Client: The target is a UBC core domain-containing protein from Wallemia: MSFLATKRLSKELKDLNDKGCPTGIQLLQSDDLHKWIFELEAYDSIYSDDKLALMFRFSGQYPIDSPAVQFVVGELEGATYKAPVHPHVYSNGHICASILSDGWSPVLNVSAVCLTIQSSMSHEFTQTSLSSHSVLTSCKSKQLPPDNDRYVARAPENPKKTRWEFHDDTV

The starting nanobody is: QLQLVESGGGLVQAGGSMRLSCAASGSIIGALYGWHRQAPGKQRELVAAISPDYIAYDDSVKGRFTISRDNTKNTVYLQMNSLKVEDTAVYYCARIDFLRPGKIYWGQGTQVTVSS

Backbone model:
């Protein structure tokens, strides 16, 4: 890990420890600067009862490079976590989202990613031509991506090594 | 369809102030909004971001720019003080949905020109 990545992550971790995590987000593991794990709480949605955790992995080029982020699947610290059933989340926990690629910026940080994923899982949305507020990633019913089994059978362990072919706005 | 409309741009002398507004056609509650800028010949860059529990700034604007929001008006603001010629750019409001691949919602942009 580069010196600049280490300084940036040390600063972010210090801020999280000193100021606390955002509401509904809890830091579970941070002993390794290469990997942090957060638990998150979804609100007012079909995901509100899901037990959710996010694993962040950082390259030596962070924050120029986005973190690798996925939902934790399996046992962690006495709890069982599952990927939410969602059209843009694979059952192995991999996330198909532009903020982890084209939408990433070094101005953002770990808290920003956690909060935006939490918000996307928390708020009910409607699709409407009238431009009502909508969080399209917060579905009214739980569905996996249509290619879930094919993707999971062959996915690299690190989702940043996946060559994403985005299908459309609804997948 | 979410629409974002920026306003408040124009010509200003160096050292001056300007406030940009981004009116959203729906609720901004819970979402991540950012102000980006693109100077001639440069790539678009995020200069300020805001969500319910998160505000951050690029180092080049820290202390001079303030991002804020008014949930009742569904509007995100960028107050720009102590403007410099290098702040000259088209400024775009954006909303980023993390779990919607390939989708960043952009406004049309507003020109800010800082003259010496």
């Amino acid at each position: 890990m580069s010196f600049l990545a280490t300084k940036r992550l040390s600063k972010e971790l210090k801020d999280l420890n000193d100021k606390g995590c955002p509401t509904g987000i809890q830091l579970l593991q941070s002993d390794d600067l290469h990997k942090w794990i957060f638990e998150l709480e979804a609100y007012d949605s079909i995901y509100s009862d899901d037990k959710l955790a996010l694993m962040f992995r950082f390259s030596g080029q962070y924050p120029i490079d986005s973190p690798a982020v996925q939902f934790v699947v399996g046992e962690l610290e006495g709890a069982t976590y599952k990927a939410p059933v969602h059209p843009h989340v694979y059952s192995n926990g991999h996330i198909c989202a532009s903020i982890l690629s084209d939408g990433w910026s070094p101005v953002l940080n770990v808290s920003a990613v956690c909060l935006t994923i939490q918000s996307s899982m928390s708020h009910e949305f409607t699709q409407t031509s009238l431009s009502s507020h909508s969080v399209l990633t917060s579905c009214k019913s739980k569905q996996l991506p249509p290619d879930n089994d094919r993707y999971v059978a062959r996915a690299p362990e690190n989702p940043k090594k996946t060559r994403w072919e985005f299908h459309d706005d609804t997948v | 369809q979410l629409q974002l409309v920026e306003s408040g741009g124009g010509l200003v002398q160096a050292g001056g102030s300007m406030r940009l507004s981004c009116a959203a056609s729906g609720s901004i509650i819970g979402a991540l909004y950012g102000w980006h800028r693109q100077a001639p010949g440069k790539q678009r860059e995020l200069v300020a971001a805001i969500s319910p529990d998160y505000i951050a700034y690029d180092d080049s604007v820290k202390g001079r720019f303030t991002i804020s929001r008014d949930n009742t008006k569904n509007t995100v603001y960028l107050q720009m003080n102590s403007l410099k010629v290098e702040d000259t750019a088209v400024y775009y409001c954006a909303r980023i949905d993390f779990l919607r691949p390939g989708k960043i919602y952009w406004g049309q942009g507003t020109q800010v020109t800082v003259s010496s």

Consultant: All structures and binding changes here are a model's predictions, not measurements.

Client: Numbering each chain sequentially, what happens with binder mutations Tyr54 to Asn and Leu99 to Tyr?

Consultant: Tyr54, in CDR2, hydrogen-bonds to the target's Val107 backbone and contacts Leu108, Asn109 and Ala112. Leu99, in CDR3, nestles against target His86, Ser120 and Met121. The predicted effect is strongly negative. No reliable binding arrangement emerges, so new contacts cannot explain it.

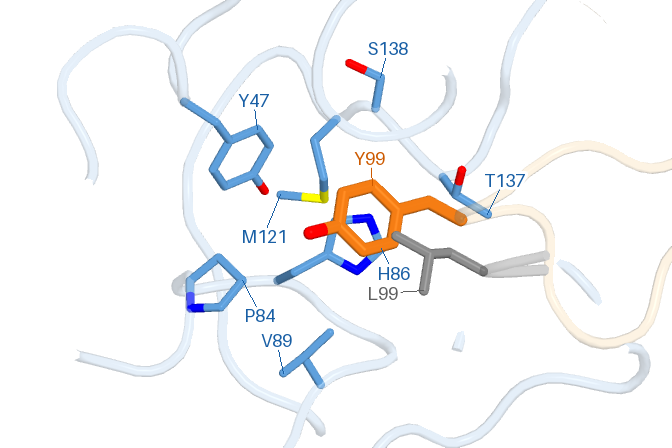
Leu99 to Tyr, overlaid on the starting pose near target His86, Val89 and Met121, with the old side chain gray, the new orange and target residues blue. Each close-up shows one of several predicted models, with close polar atoms joined by dashes; some don't hold up in repeat predictions, and the text doesn't count them.

Client: What about Ala31 to Tyr?

Consultant: This CDR1 alanine only grazes target Ser119. The predicted effect is positive, making this mutant the baseline. The pose shifts and tyrosine meets target His123, probably because its ring spans a gap that alanine cannot.

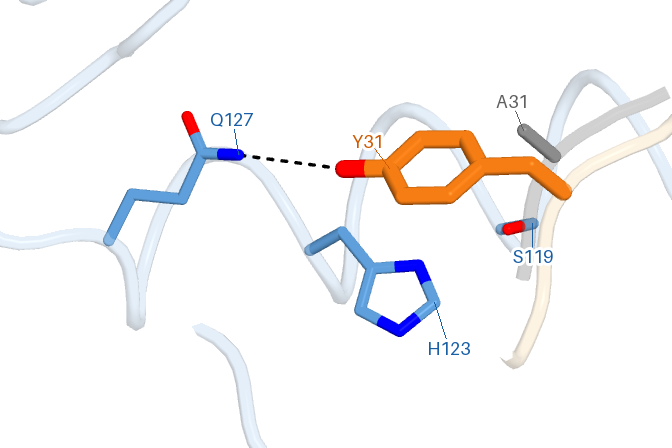
Ala31 to Tyr, beside target Ser119, His123 and Gln127.

Client: And Pro101 to Met with Gly102 to Lys?

Consultant: In CDR3, Pro101 rests against target His88, Cys96 and Ala97, while Gly102 makes a backbone hydrogen bond to Ser98. The pair has a large negative predicted effect. Methionine keeps proline's partners and both new residues reach target Phe166, but the Ser98 bond disappears. The loop may need proline's rigidity or glycine's freedom to turn.

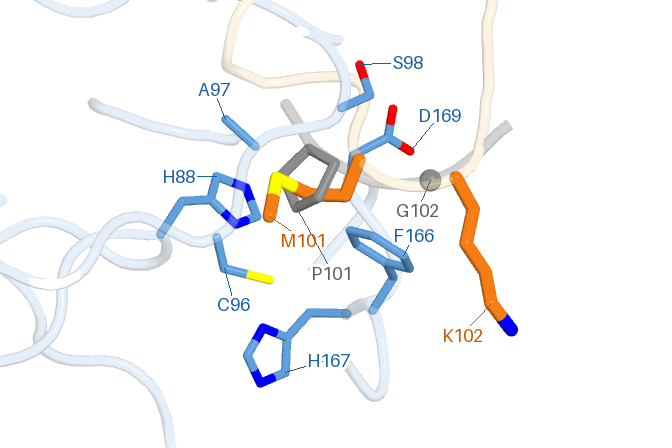
Pro101 to Met and Gly102 to Lys, near target His88, Cys96, Ser98 and Phe166.

Client: How do Asp53 to Tyr and Leu99 to Arg fare?

Consultant: Asp53, in CDR2, brushes target Pro22 and Leu115; Leu99 contacts target His86, Ser120 and Met121. The prediction is strongly negative. In an altered pose, tyrosine gains target Leu115, Ser119 and His123, but arginine trades leucine's partners for His88. Putting a charge where a hydrophobic side chain fits may outweigh those gains.

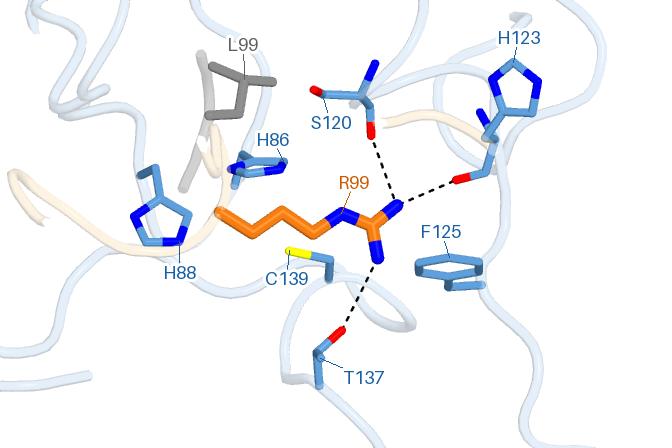
Leu99 to Arg, with target His86, His88 and Ser120.

Client: What of Ser51 to Val with Ala56 to Gly?

Consultant: These CDR2 residues skim target Leu115 and Val107, respectively. The predicted effect is positive, and both mutations join the baseline. Valine settles against Leu115 while glycine stays peripheral, suggesting a better hydrophobic fit, though neither mutation is assessed alone.

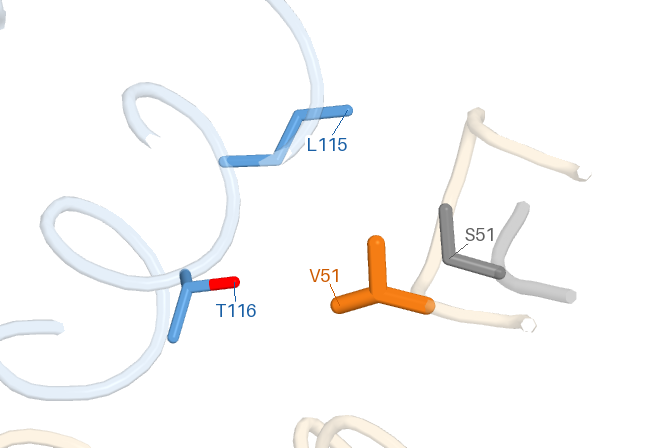
Ser51 to Val, beside target Leu115 and Thr116.

Client: And Phe98 to Val with Arg100 to Tyr?

Consultant: In CDR3, Phe98 lies against the target's helical residues Ile99, Thr116 and Ile117; Arg100 grazes target His88, Ser98 and Val135. The predicted effect is roughly neutral, so the baseline stays. Valine retains phenylalanine's partners, and tyrosine contacts target His88 and Glu124. A gain there could mask a cost from the smaller valine.

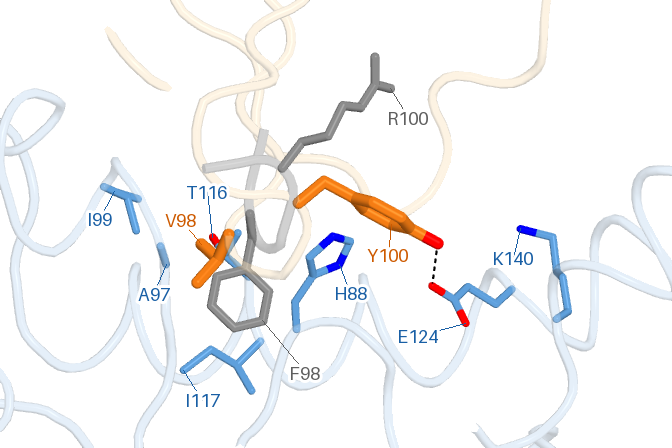
Phe98 to Val and Arg100 to Tyr, among target His88, Ile99, Ile117 and Glu124.

Client: What about Tyr57 to Trp with Phe98 to Leu?

Consultant: Tyr57, in CDR2, hardly reaches target Val107, while Phe98 occupies that same helical patch. Here the prediction is sharply negative. Tryptophan remains marginal and leucine keeps phenylalanine's partners, so the contacts don't explain the drop.

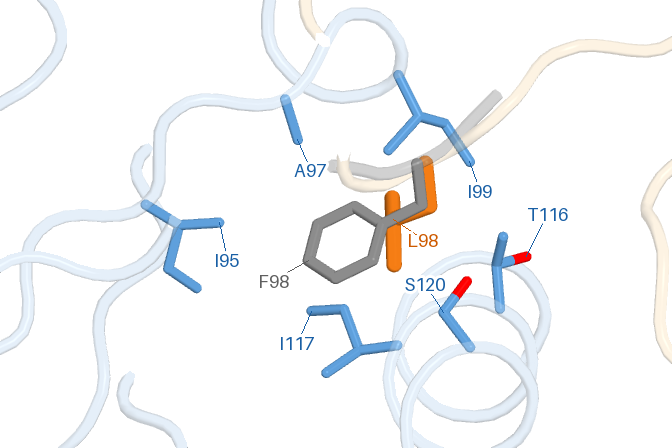
Phe98 to Leu, facing target Ile99, Thr116 and Ile117.

Client: How about Gly30 to Ser and Leu32 to Val?

Consultant: In CDR1, Gly30 makes a backbone hydrogen bond to target Ser119, and Leu32 touches target Leu108. Their predicted effect is negative. Serine preserves the bond, but valine meets target Thr116 instead, and the binder's framework Leu46 also loses Leu108. Poorer coverage of that hydrophobic side chain may be responsible.

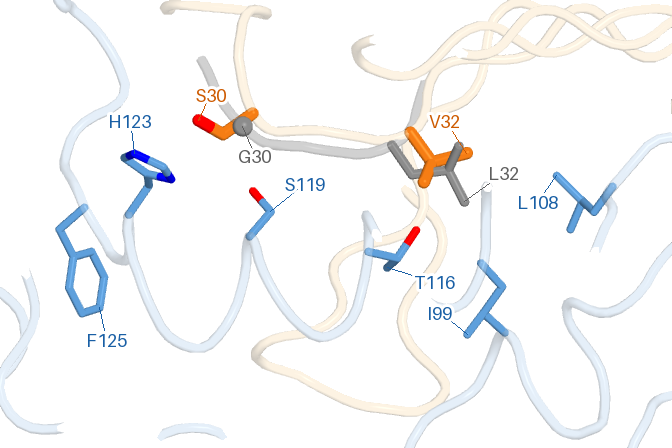
Gly30 to Ser and Leu32 to Val, near target Leu108, Thr116 and Ser119.

Client: And Ile29 to Thr with Tyr54 to Leu?

Consultant: Ile29, in CDR1, has no consistent partner; Tyr54 bonds to the target's Val107 backbone. A strongly negative effect is predicted. Threonine brushes target His123, and leucine contacts Ser111, Ala112 and Leu115. Leucine has no hydroxyl to supply tyrosine's hydrogen bond, a plausible cost.

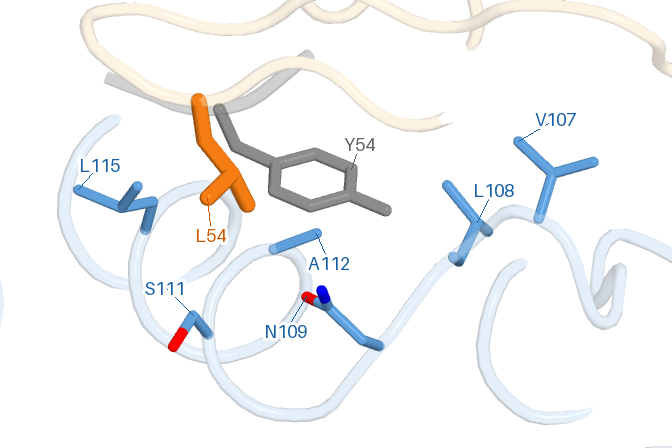
Tyr54 to Leu, with target Val107, Ser111, Ala112 and Leu115.

Client: What follows from Gly56 to Ser and Leu99 to Asn?

Consultant: Gly56 skims target Val107, and Leu99 sits against target His86 and Ser120. The prediction comes out negative. As the binder repositions, serine bonds to Val107's backbone in place of binder Tyr54, and asparagine forms a backbone-to-backbone bond with target Ser98. These bonds apparently cannot replace leucine's packing and tyrosine's original anchor.

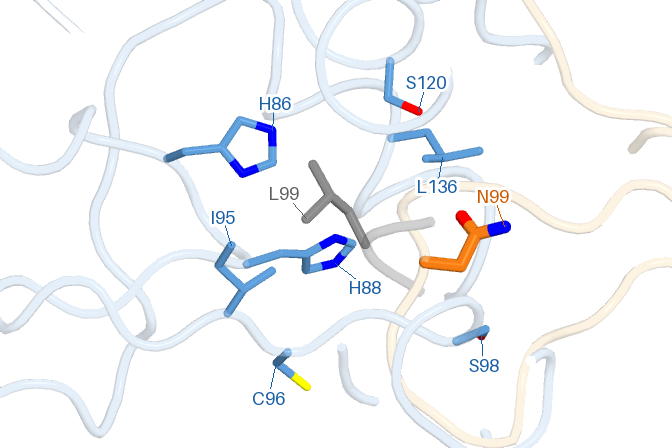
Leu99 to Asn, near target His86, Ser98 and Ser120.

Client: And Ile29 to Ser with Asp97 to Glu?

Consultant: Neither Ile29 nor CDR3's Asp97 touches the target consistently. This mutant has a positive predicted effect and becomes the baseline. Serine makes a backbone hydrogen bond to target His123, glutamate grazes target Ile99, and binder Leu99 gains target Ile95. The loops may sit better, though either mutation could be responsible.

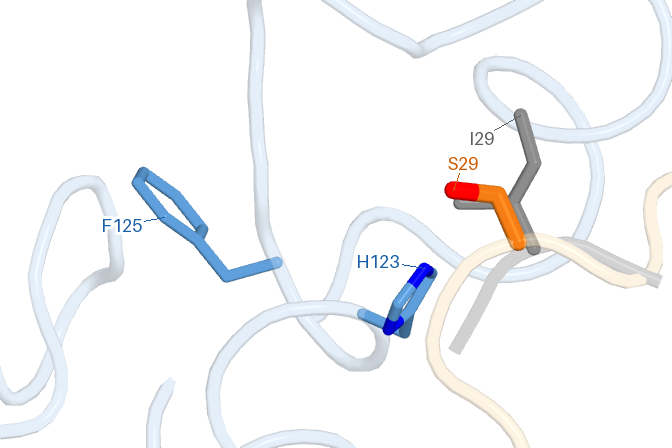
Ile29 to Ser, beside target His123 and Phe125.

Client: What about Gly30 to Thr with Pro52 to Gly?

Consultant: Gly30 has its backbone bond to target Ser119; Pro52, in CDR2, lightly touches target Leu115. The predicted effect is positive, and both mutations carry forward. Threonine adds a side-chain hydrogen bond to Ser119. Glycine has no steady partner, but its flexibility may help binder Val51 reach target Ala112. Together these gains seem to outweigh binder Ser29 and Tyr31 losing target His123.

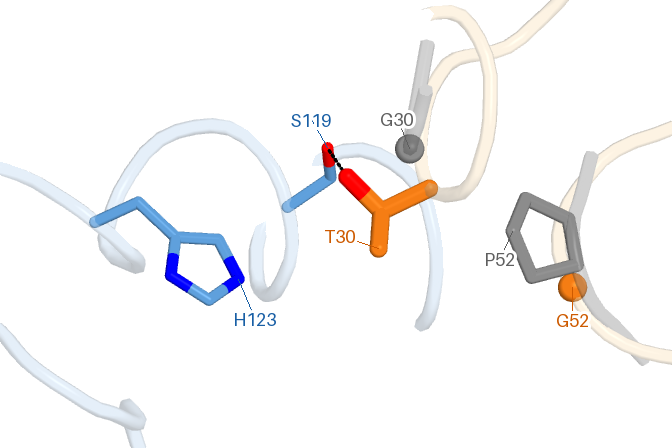
Gly30 to Thr and Pro52 to Gly, with target Ser119 and His123.

Client: What does Tyr54 to Ile do alone?

Consultant: Tyr54 still bonds to the target's Val107 backbone and lies against Leu108, Asn109 and Ala112. The effect is predicted to be negative. Like leucine, isoleucine contacts the target helix at Ser111, Ala112 and Leu115, abandoning the loop. This isolates tyrosine's advantage, probably its combination of ring and hydroxyl.

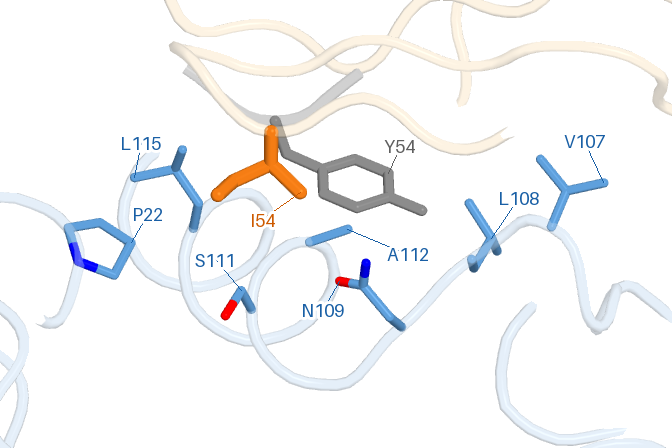
Tyr54 to Ile, among target Val107, Leu108, Ala112 and Leu115.

Client: And Val51 to Leu with Leu99 to Ser?

Consultant: Val51 contacts target Ala112 and Leu115. Leu99 sits among target His86, Val89, Ile95, Ser120 and Met121, with a backbone bond to His88. The prediction is negative. The pose moves, Leu51 meets target Leu115 and Thr116, and serine makes just a backbone bond with target Ser98. Serine is probably too small and polar for leucine's pocket.

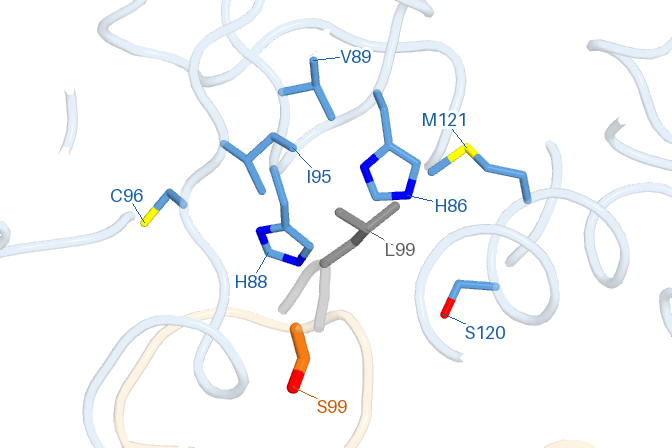
Leu99 to Ser, near target His86, Val89, Ile95 and Met121.

Client: How do Val51 to Ser and Ile96 to Trp fare?

Consultant: Val51 has those same helical contacts, and Ile96, in CDR3, touches target Ile99. A negative effect is predicted. Tryptophan keeps Ile99, adds target Leu108 and bonds to Gly103's backbone, but serine only skims Leu115. Binder Leu32 and Phe98 also lose target Thr116 and Leu100, respectively. Losing valine's packing, accommodating tryptophan's bulk, or both may be the cost.

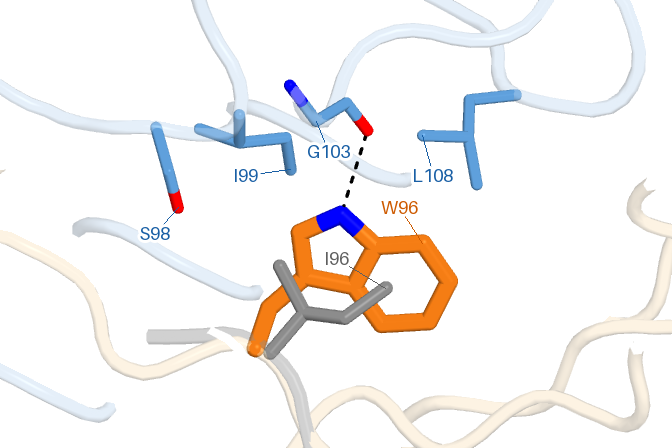
Ile96 to Trp, beside target Ile99, Gly103 and Leu108.

Client: Which design ranks highest overall?

Consultant: The one combining Ile29 to Ser, Gly30 to Thr, Ala31 to Tyr, Ser51 to Val, Pro52 to Gly, Ala56 to Gly and Asp97 to Glu. Against the start, the predicted effect is strongly positive, and the interface is confidently modelled.

Its sequence is: QLQLVESGGGLVQAGGSMRLSCAASGSISTYLYGWHRQAPGKQRELVAAIVGDYIGYDDSVKGRFTISRDNTKNTVYLQMNSLKVEDTAVYYCARIEFLRPGKIYWGQGTQVTVSS

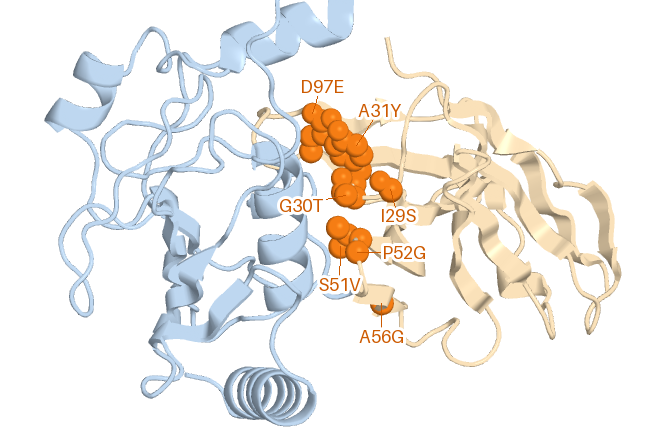
The final complex, with the target pale blue, the binder pale orange and side chains differing from the start as orange spheres.

Client: So what does this target want from a binder?

Consultant: The predictions favor hydrophobic packing supported by well-placed hydrogen bonds. In CDR3, Leu99 fills the pocket around target His86, Ile95 and Met121, Ile96 and Phe98 cover target Ile99, and Pro101 meets target His88 and Cys96. Binder Leu32 and Leu46 cover target Leu108, while a compact hydrophobic Val51 suits target Ala112 and Leu115. For hydrogen bonds, they favor binder Tyr54 at the target's Val107 backbone and binder Thr30 at its Ser119.

They disfavor aliphatic replacements for Tyr54, polar or charged replacements for Leu99, and exchanging Pro101 and Gly102 for long side chains. Most of that evidence comes from paired mutations, so individual preferences remain tentative, but extra contacts repeatedly fail to compensate when these anchors are disturbed.